The target is a bacterial DUF2442 domain-containing protein.

Target sequence: MTNKVISITAAEDLGDLRLRLTFSDGVIQEVNFRSFLQHSNHPEIRAFIDAKKFATFALKDGDLMWGDFELCFPIMDLYQNNINHSPVLSVAA

Starting binder sequence: SPLDLLAAARASTRHYVEKIVAESSKAVAEEGFRIFEEEFSAFAKKFLAGVAANPPQTYEDPLELDRQAKKAKSKILKRVRELVAAN

Structure prediction before any mutation:
């Protein structure tokens, strides 16, 4: 069984708090960050609604980040275009 | 899940260690992977203990876990890059 590492290889700012992300296997997702940013409980994260701050995104070792990982997302959530999760998680088996 | 985040972080970190040491001597490459195994194992232990003590309750909780894993990756890769630069 082969585990393939997925990395982000390119990121393009589409405006309106949207990015086009290209993954190492060629998949392309257009992710909209508006809802996540608007509903965050953290003012320092909501600050990224500002277009200039949002535009400071970068790729580092295959990860999308802002600042020193001040804002980042699990790569599989980006890959599946599913960053607006339910607020409740279960960790019990 | 936290386990999925941890597994993904481990695989990704190992992948980049391999790239960083790709043109290094066998001895340097072996030391790079030793650094990776030791440091990631220590991180994983702390990570899982933290999850057990404070299970995630919201989406932002998994984002904090993701941030922790990415910072651990960055720290390990920095150490491996320093090893290569010194040799």
């Amino acid at each position: 069984m082969t585990n393939k590492v997925i990395s982000i290889t390119a990121a393009e700012d589409l405006g309106d708090l949207r990015l086009r992300l290209t993954f190492s296997d060629g998949v392309i997702q257009e992710v909209n960050f508006r809802s996540f940013l608007q509903h965050s409980n953290h003012p320092e994260i909501r600050a990224f609604i500002d277009a200039k701050k949002f535009a400071t995104f970068a790729l580092k070792d295959g990860d999308l980040m802002w600042g020193d990982f001040e804002l980042c997302f699990p790569i599989m959530d980006l890959y599946q275009n599913n960053i607006n999760h339910s607020p409740v998680l279960s960790v019990a088996a | 899940s936290p386990l999925d985040l941890l597994a993904a972080a481990r695989a990704s970190t190992r992948h980049y260690v391999e790239k960083i040491v790709a043109e290094s001597s066998k001895a340097v490459a072996e030391e790079g992977f030793r650094i990776f195994e030791e440091e990631f194992s220590a991180f994983a232990k702390k990570f899982l203990a933290g999850v057990a003590a404070n299970p995630p309750q919201t989406y932002e909780d998994p984002l904090e876990l993701d941030r922790q894993a990415k910072k651990a990756k960055s720290k390990i890769l920095k150490r491996v890059r320093e090893l290569v630069a010194a040799n």

Every structure and effect described here was predicted, and none comes from a binding measurement.

Predicted binding by the A8→R + H15→F + T58→S variant surpassed that of the starting design. In the binder's first helix, R8 reached the target's M76, which alanine had not engaged, and F15 took over from histidine against target V5, plausibly a better hydrophobic match. S58, in a loop, grazed target V88. The binder also moved on the target, and no single swap could be credited. All three were carried forward.

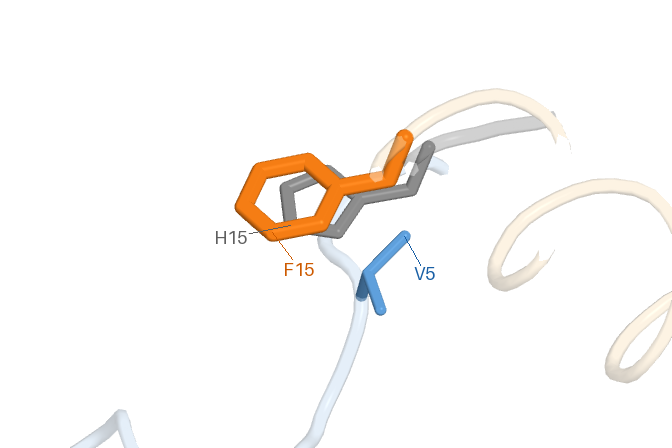
H15→F beside target V5, with the old side chain in gray, the new one in orange and target residues in blue. In every panel, a dashed line is a polar contact in that particular model; a bond that most other predictions lack is treated as absent in the text.

Following L5→E, the complex showed essentially unchanged predicted binding. Neither leucine nor glutamate at this first-helix position made lasting contact with the target, which probably explained why a new charge mattered so little. L5 stayed.

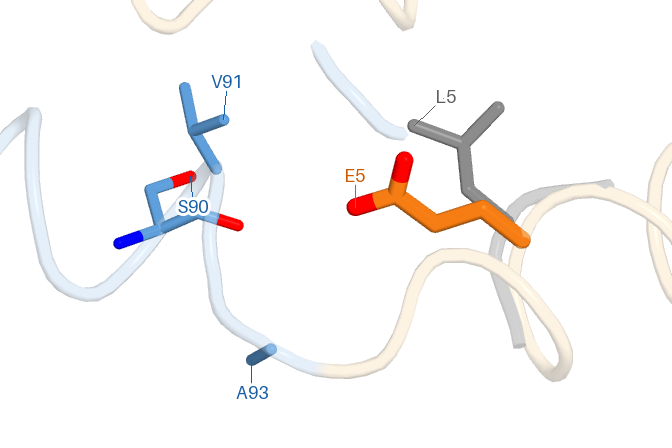
L5→E with target S90, V91 and A93.

Carrying S1→Y + A11→M + K71→Y, the modelled complex appeared far less stable than the best design so far, and the binder could not be placed reliably. S1 had been free, A11 had brushed target V5, and K71, in the third helix, had lain against target F69. Larger side chains might have crowded either contact, but the cause was unresolved. The swaps were dropped.

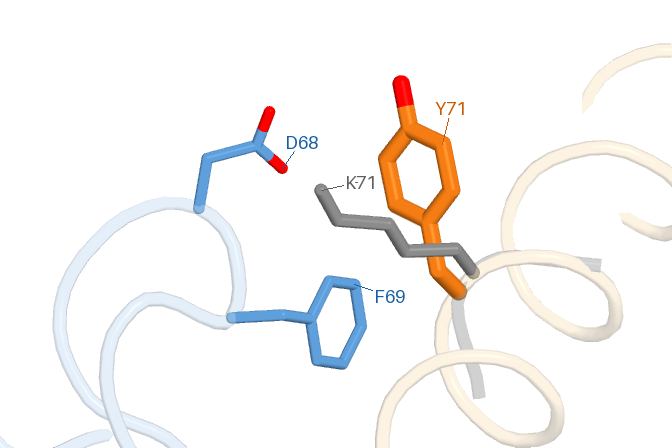
K71→Y near target D68 and F69, with the variant overlaid on the earlier pose.

Predicted binding by the D66→N variant resembled that of the best design so far. The similarly sized amide kept this third-helix position against target P74 and added a hydrogen bond to the backbone of target F73, while binder K70 gained a salt bridge to target D63. These additions brought no clear benefit, and D66 was retained.

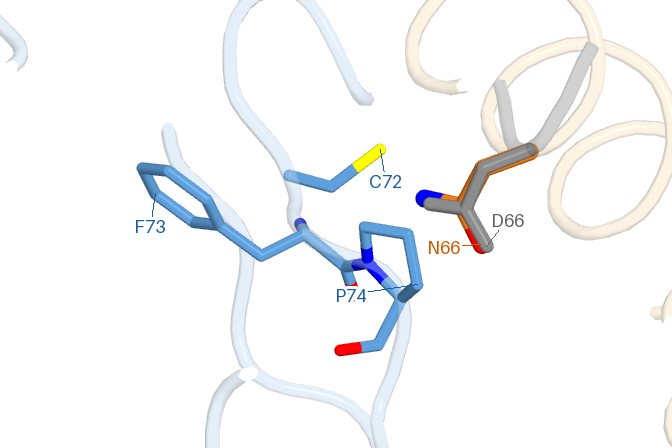
D66→N with target C72, F73 and P74.

Following A11→Y + F15→M + D61→W, the complex showed severely impaired predicted binding, with no dependable arrangement of the chains. The binder's D61 had been clear of the target, whereas A11 and F15 both bordered target V5. Enlarging A11 had again accompanied a large loss, suggesting limited room there, though the other swaps could have contributed. None was kept.

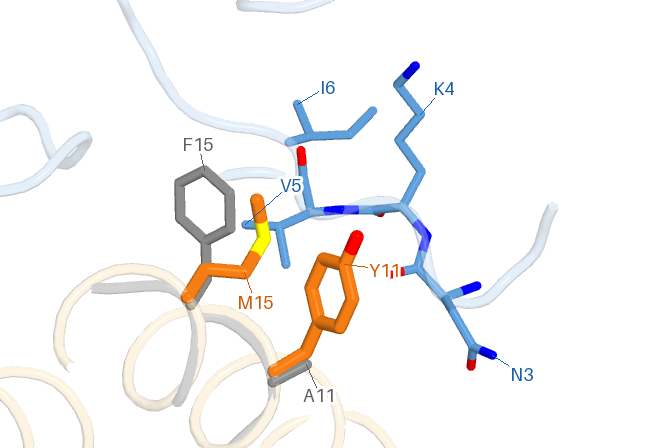
A11→Y + F15→M near target N3, K4, V5 and I6, overlaid on the earlier pose.

Carrying D66→Q, the modelled complex appeared less stable than the best design so far. Glutamine still touched target P74, and binder K70 and K71 gained salt bridges to target D63 and D68. However, K70 lost its hydrogen bond to the target's F73 backbone, and binder S74 left target F69. Since asparagine had been tolerated, the extra length seemed a likelier problem than the lost charge. D66 stayed.

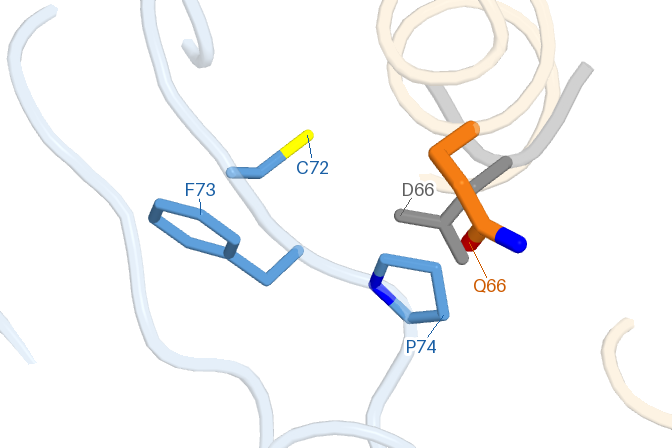
D66→Q with target C72, F73 and P74.

Predicted binding by the E60→Q variant was on a par with that of the best design so far. Glutamine, near the start of the third helix, rested against target H42, where glutamate had held no lasting contact. The charge appeared dispensable in this design, but removing it offered no advantage, so E60 remained.

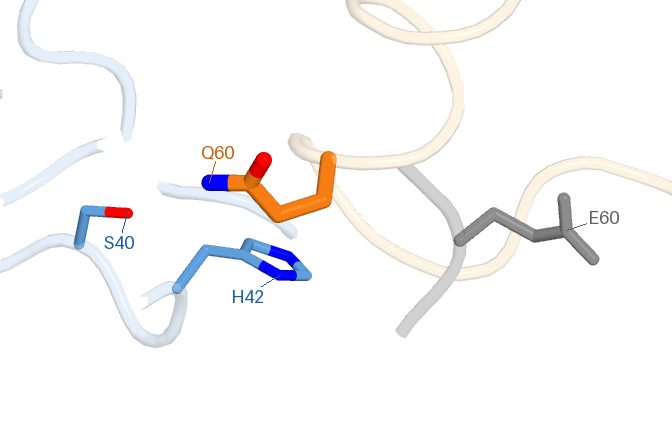
E60→Q with target S40 and H42, with the old binder overlaid on the new pose.

Following R8→E + S12→H + K70→D, predicted binding was greatly impaired, and no trustworthy placement emerged. R8 had touched target M76, and S12 had skimmed target V5. K70 had stretched along target D63, F69 and C72 and hydrogen-bonded to the F73 backbone. Aspartate would lack that reach and bring negative charge near D63, a plausible but unisolated cause. The set was discarded.

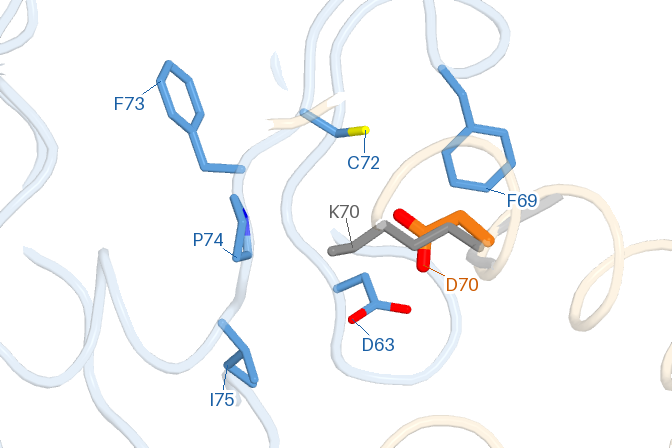
K70→D near target D63, F69, C72 and F73, overlaid on the earlier pose.

Carrying A11→L + P62→Y + K73→R, the modelled complex appeared much less stable than the best design so far, and its geometry was uncertain. Binder P62 had not engaged the target, but K73 had formed a salt bridge with target D63 and a hydrogen bond to the target's D61 backbone. Arginine preserved the charge, so its shape, the tyrosine or renewed bulk beside target V5 might have been responsible. None was adopted.

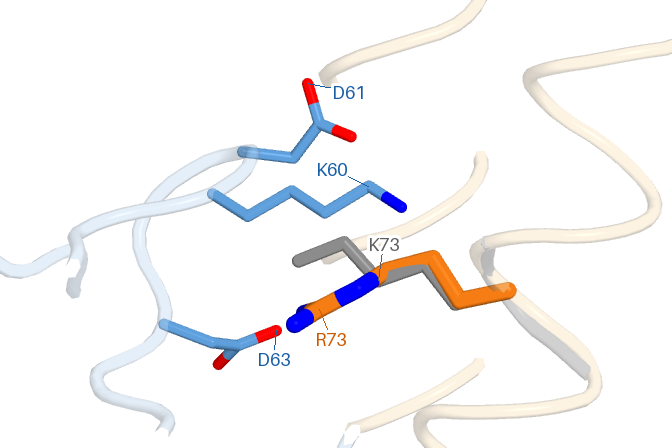
K73→R near target K60, D61 and D63, overlaid on the earlier pose.

Predicted binding by the P2→L variant resembled that of the best design so far. At the tip of the first helix, leucine just reached target V91, which proline had not, while binder S74 slipped off target F69. Neither change seemed to count for much, and P2 stayed.

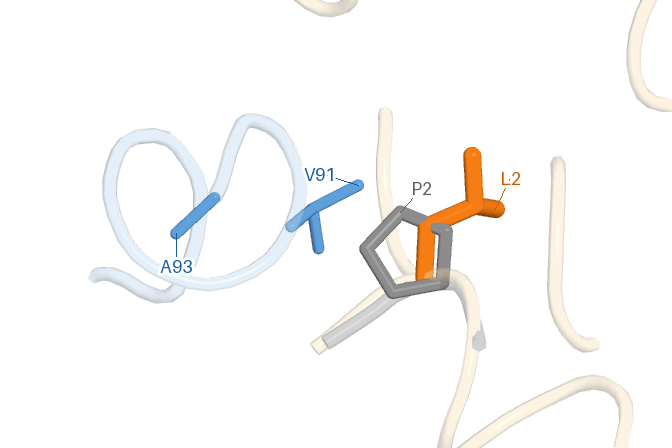
P2→L with target V91 and A93.

Following L63→W, the complex showed little change in predicted binding. Leucine, in the third helix, had nestled against the target's hydrophobic F36, F73 and P74. Tryptophan lay against target H42 and I45 instead, and binder S74 again left target F69. The new surface may have compensated for the old one. L63 was retained.

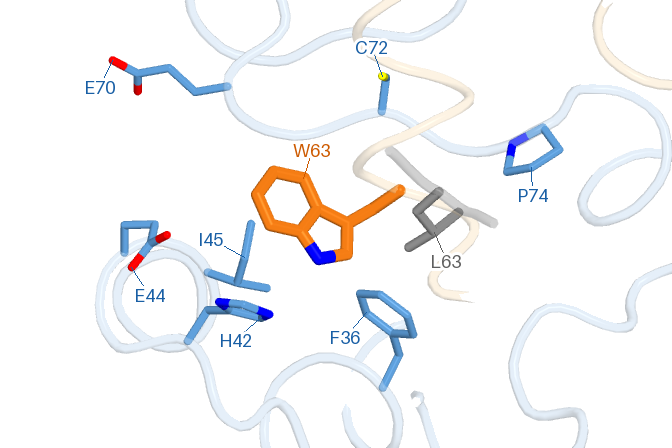
L63→W with target F36, H42, I45 and P74.

Carrying S58→T + P62→M + S74→D, the modelled complex appeared far less stable than the best design so far, with no credible docking. Position 58 merely reverted to its starting residue, and P62 had made no lasting contact. Binder S74 had hydrogen-bonded to target K60 and touched target F69. Aspartate might have paired with K60, but would also sit near the acidic target D61. The blame could not be assigned, and all were dropped.

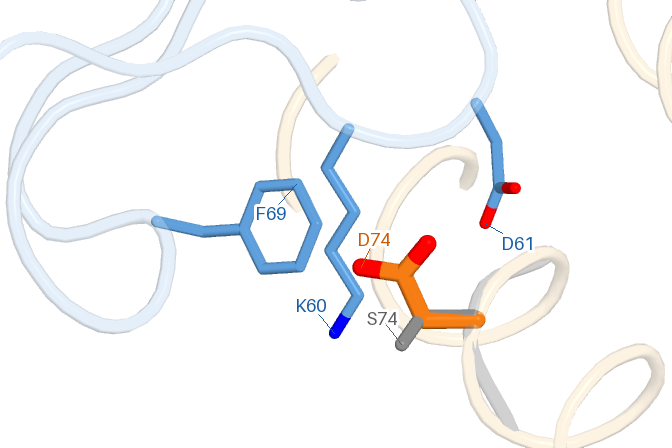
S74→D near target K60, D61 and F69, overlaid on the earlier pose.

Predicted binding by the L5→M + Y16→K + E60→R variant trailed that of the best design so far. M5 stayed clear of the target, R60 only brushed target H42, and the binder repositioned. In the first helix, K16 still touched target D61 but lacked tyrosine's hydrogen bonds to target S7 and the G62 backbone. Losing those was the likeliest explanation, though it was not tested alone. The swaps were set aside.

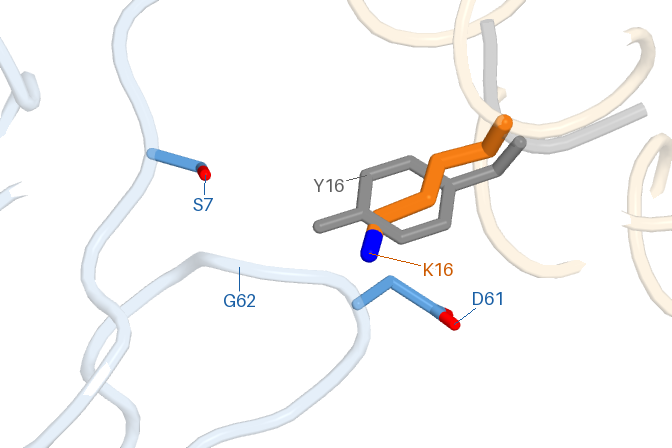
Y16→K with target S7, D61 and G62.

Following S1→F + E60→L + K71→Y, the complex showed sharply impaired predicted binding, and the binder settled differently. Positions 1 and 60 held no lasting target contact before or after, and Y71 met target F69 as lysine had. These contacts did not explain the loss. K71→Y had now appeared in two much poorer designs, but each also had an aromatic residue at position 1. Nothing was kept.

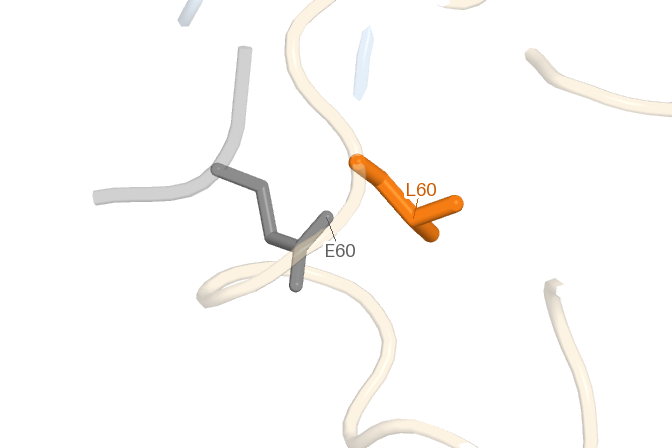
E60→L, with the old binder overlaid on the new pose and no target residue close enough to draw.

Carrying Y59→A + E60→Q + K73→M, the modelled complex appeared far less stable than the best design so far, and the binder's position was unreliable. E60→Q had been harmless alone, which pointed toward the other swaps. Methionine could not reproduce K73's polar bonds to target D61 and D63. Y59 had not been steadily engaged, although removing its ring might have affected the binder itself. The swaps were dropped.

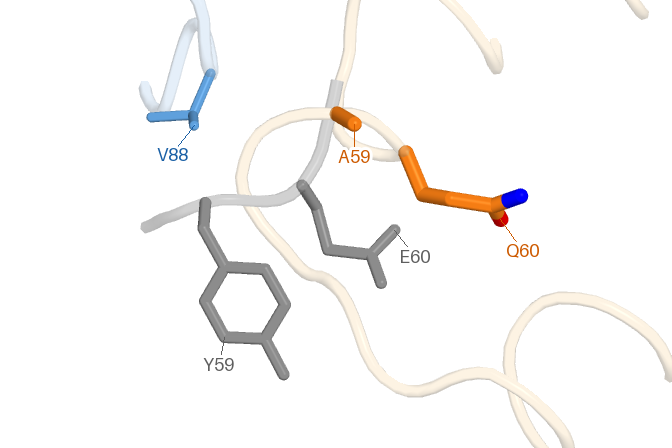
Y59→A + E60→Q near target V88, overlaid on the earlier pose.

Predicted binding by the R67→H variant fell short of that of the best design so far. Histidine kept this third-helix position against target F69 and C72 and even added a hydrogen bond to the F69 backbone. The contacts therefore gave no clear reason, although arginine's length and charge may have suited this acidic region better. R67 stayed.

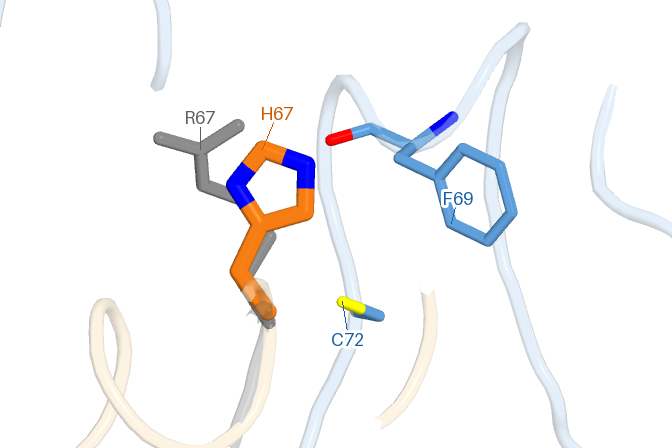
R67→H with target F69 and C72.

Following F15→I, the complex showed impaired predicted binding. Isoleucine still met target V5, but the neighboring binder Y16 lost its hydrogen bond to target S7. Hydrophobicity alone was apparently insufficient, and a flat ring may have seated the first helix better than a branched side chain. F15 was retained.

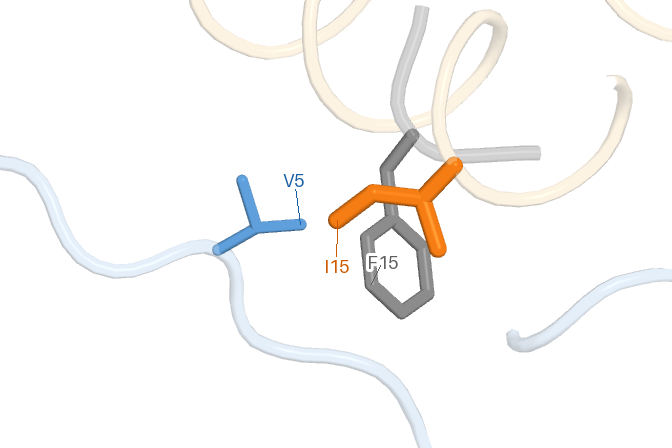
F15→I beside target V5.

Carrying K70→H + K73→A + L77→H, the modelled complex appeared much less stable than the best design so far, and no convincing arrangement was found. The swaps removed both third-helix lysines facing target D63, along with the leucine resting on target D61. Losing positive charge and backbone hydrogen bonds together was a plausible cause, though individual effects were inseparable. None was carried forward.

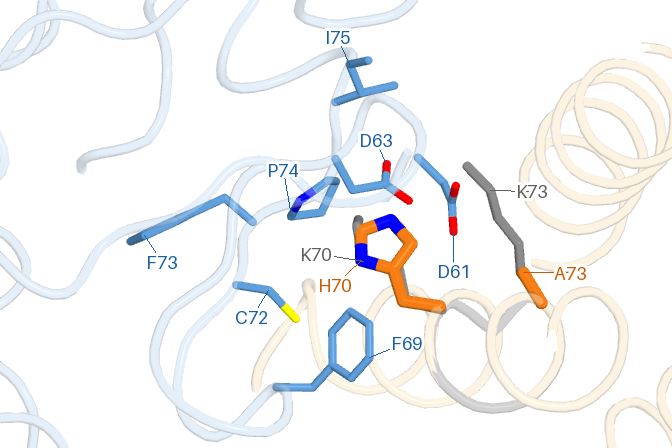
K70→H + K73→A near target D61, D63, F69 and F73, overlaid on the earlier pose.

Predicted binding by the P62→E variant surpassed that of the best design so far. Neither residue held a lasting target contact, but nearby binder Y59 now lay against target D77 and hydrogen-bonded to it. The benefit thus seemed indirect: replacing the rigid proline may have let the start of the third helix adjust and present the tyrosine. The swap was kept.

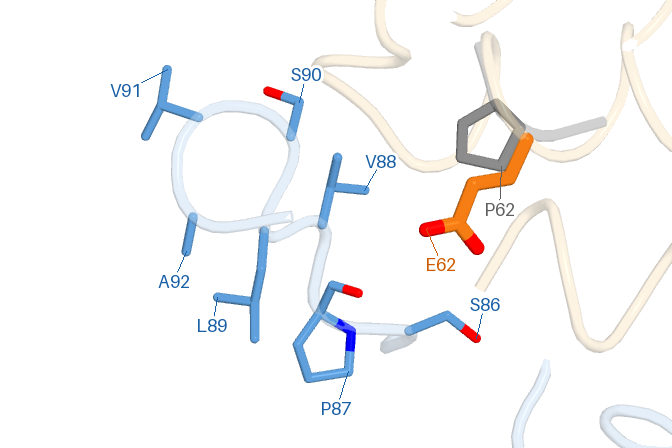
P62→E beside the target stretch from S86 to A92.

The best design overall carried A8→R + H15→F + T58→S + P62→E. Its predicted binding was far better than that of the starting design, and its interface was modelled with confidence.

Final binder sequence: SPLDLLARARASTRFYVEKIVAESSKAVAEEGFRIFEEEFSAFAKKFLAGVAANPPQSYEDELELDRQAKKAKSKILKRVRELVAAN

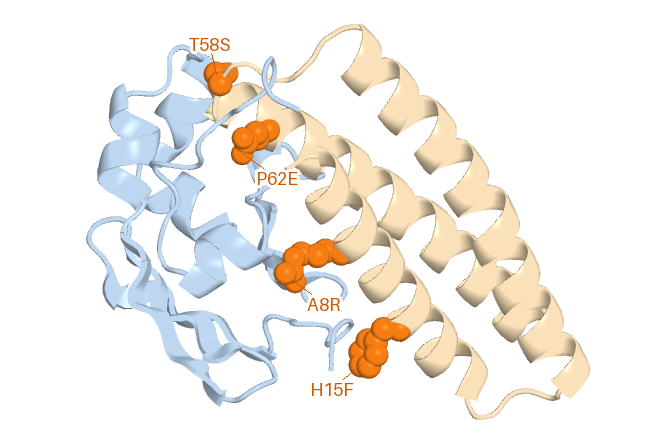
The final complex, with the target in pale blue, the binder in pale orange and the changed side chains as orange spheres.

Against this target, the predictions favored a third helix offering long, positive side chains to an acidic surface with exposed hydrophobic groups. Binder R67, K70 and K71 lay along target F69, K73 paired with target D63, and R81 paired with target D61 beside binder L77. Short polar residues fitted at 66, against target P74, and at 74, by target K60. Binder L63 and Y59 covered the hydrophobic patch around target F36, with Y59 also bonding to target D77 and binder E60 to target S40. Glutamate was preferred to proline at 62. On the first helix, the favored design placed R8 against target M76, an aromatic F15 against target V5, and Y16 within hydrogen-bonding reach of target S7 and G62.

The single swaps that the predictions disfavored were glutamine at 66, histidine at 67 and isoleucine at 15. Combined swaps argued more tentatively against enlarging A11 or replacing Y16, K70, K71 or K73. Added contacts alone did not reliably improve predicted binding.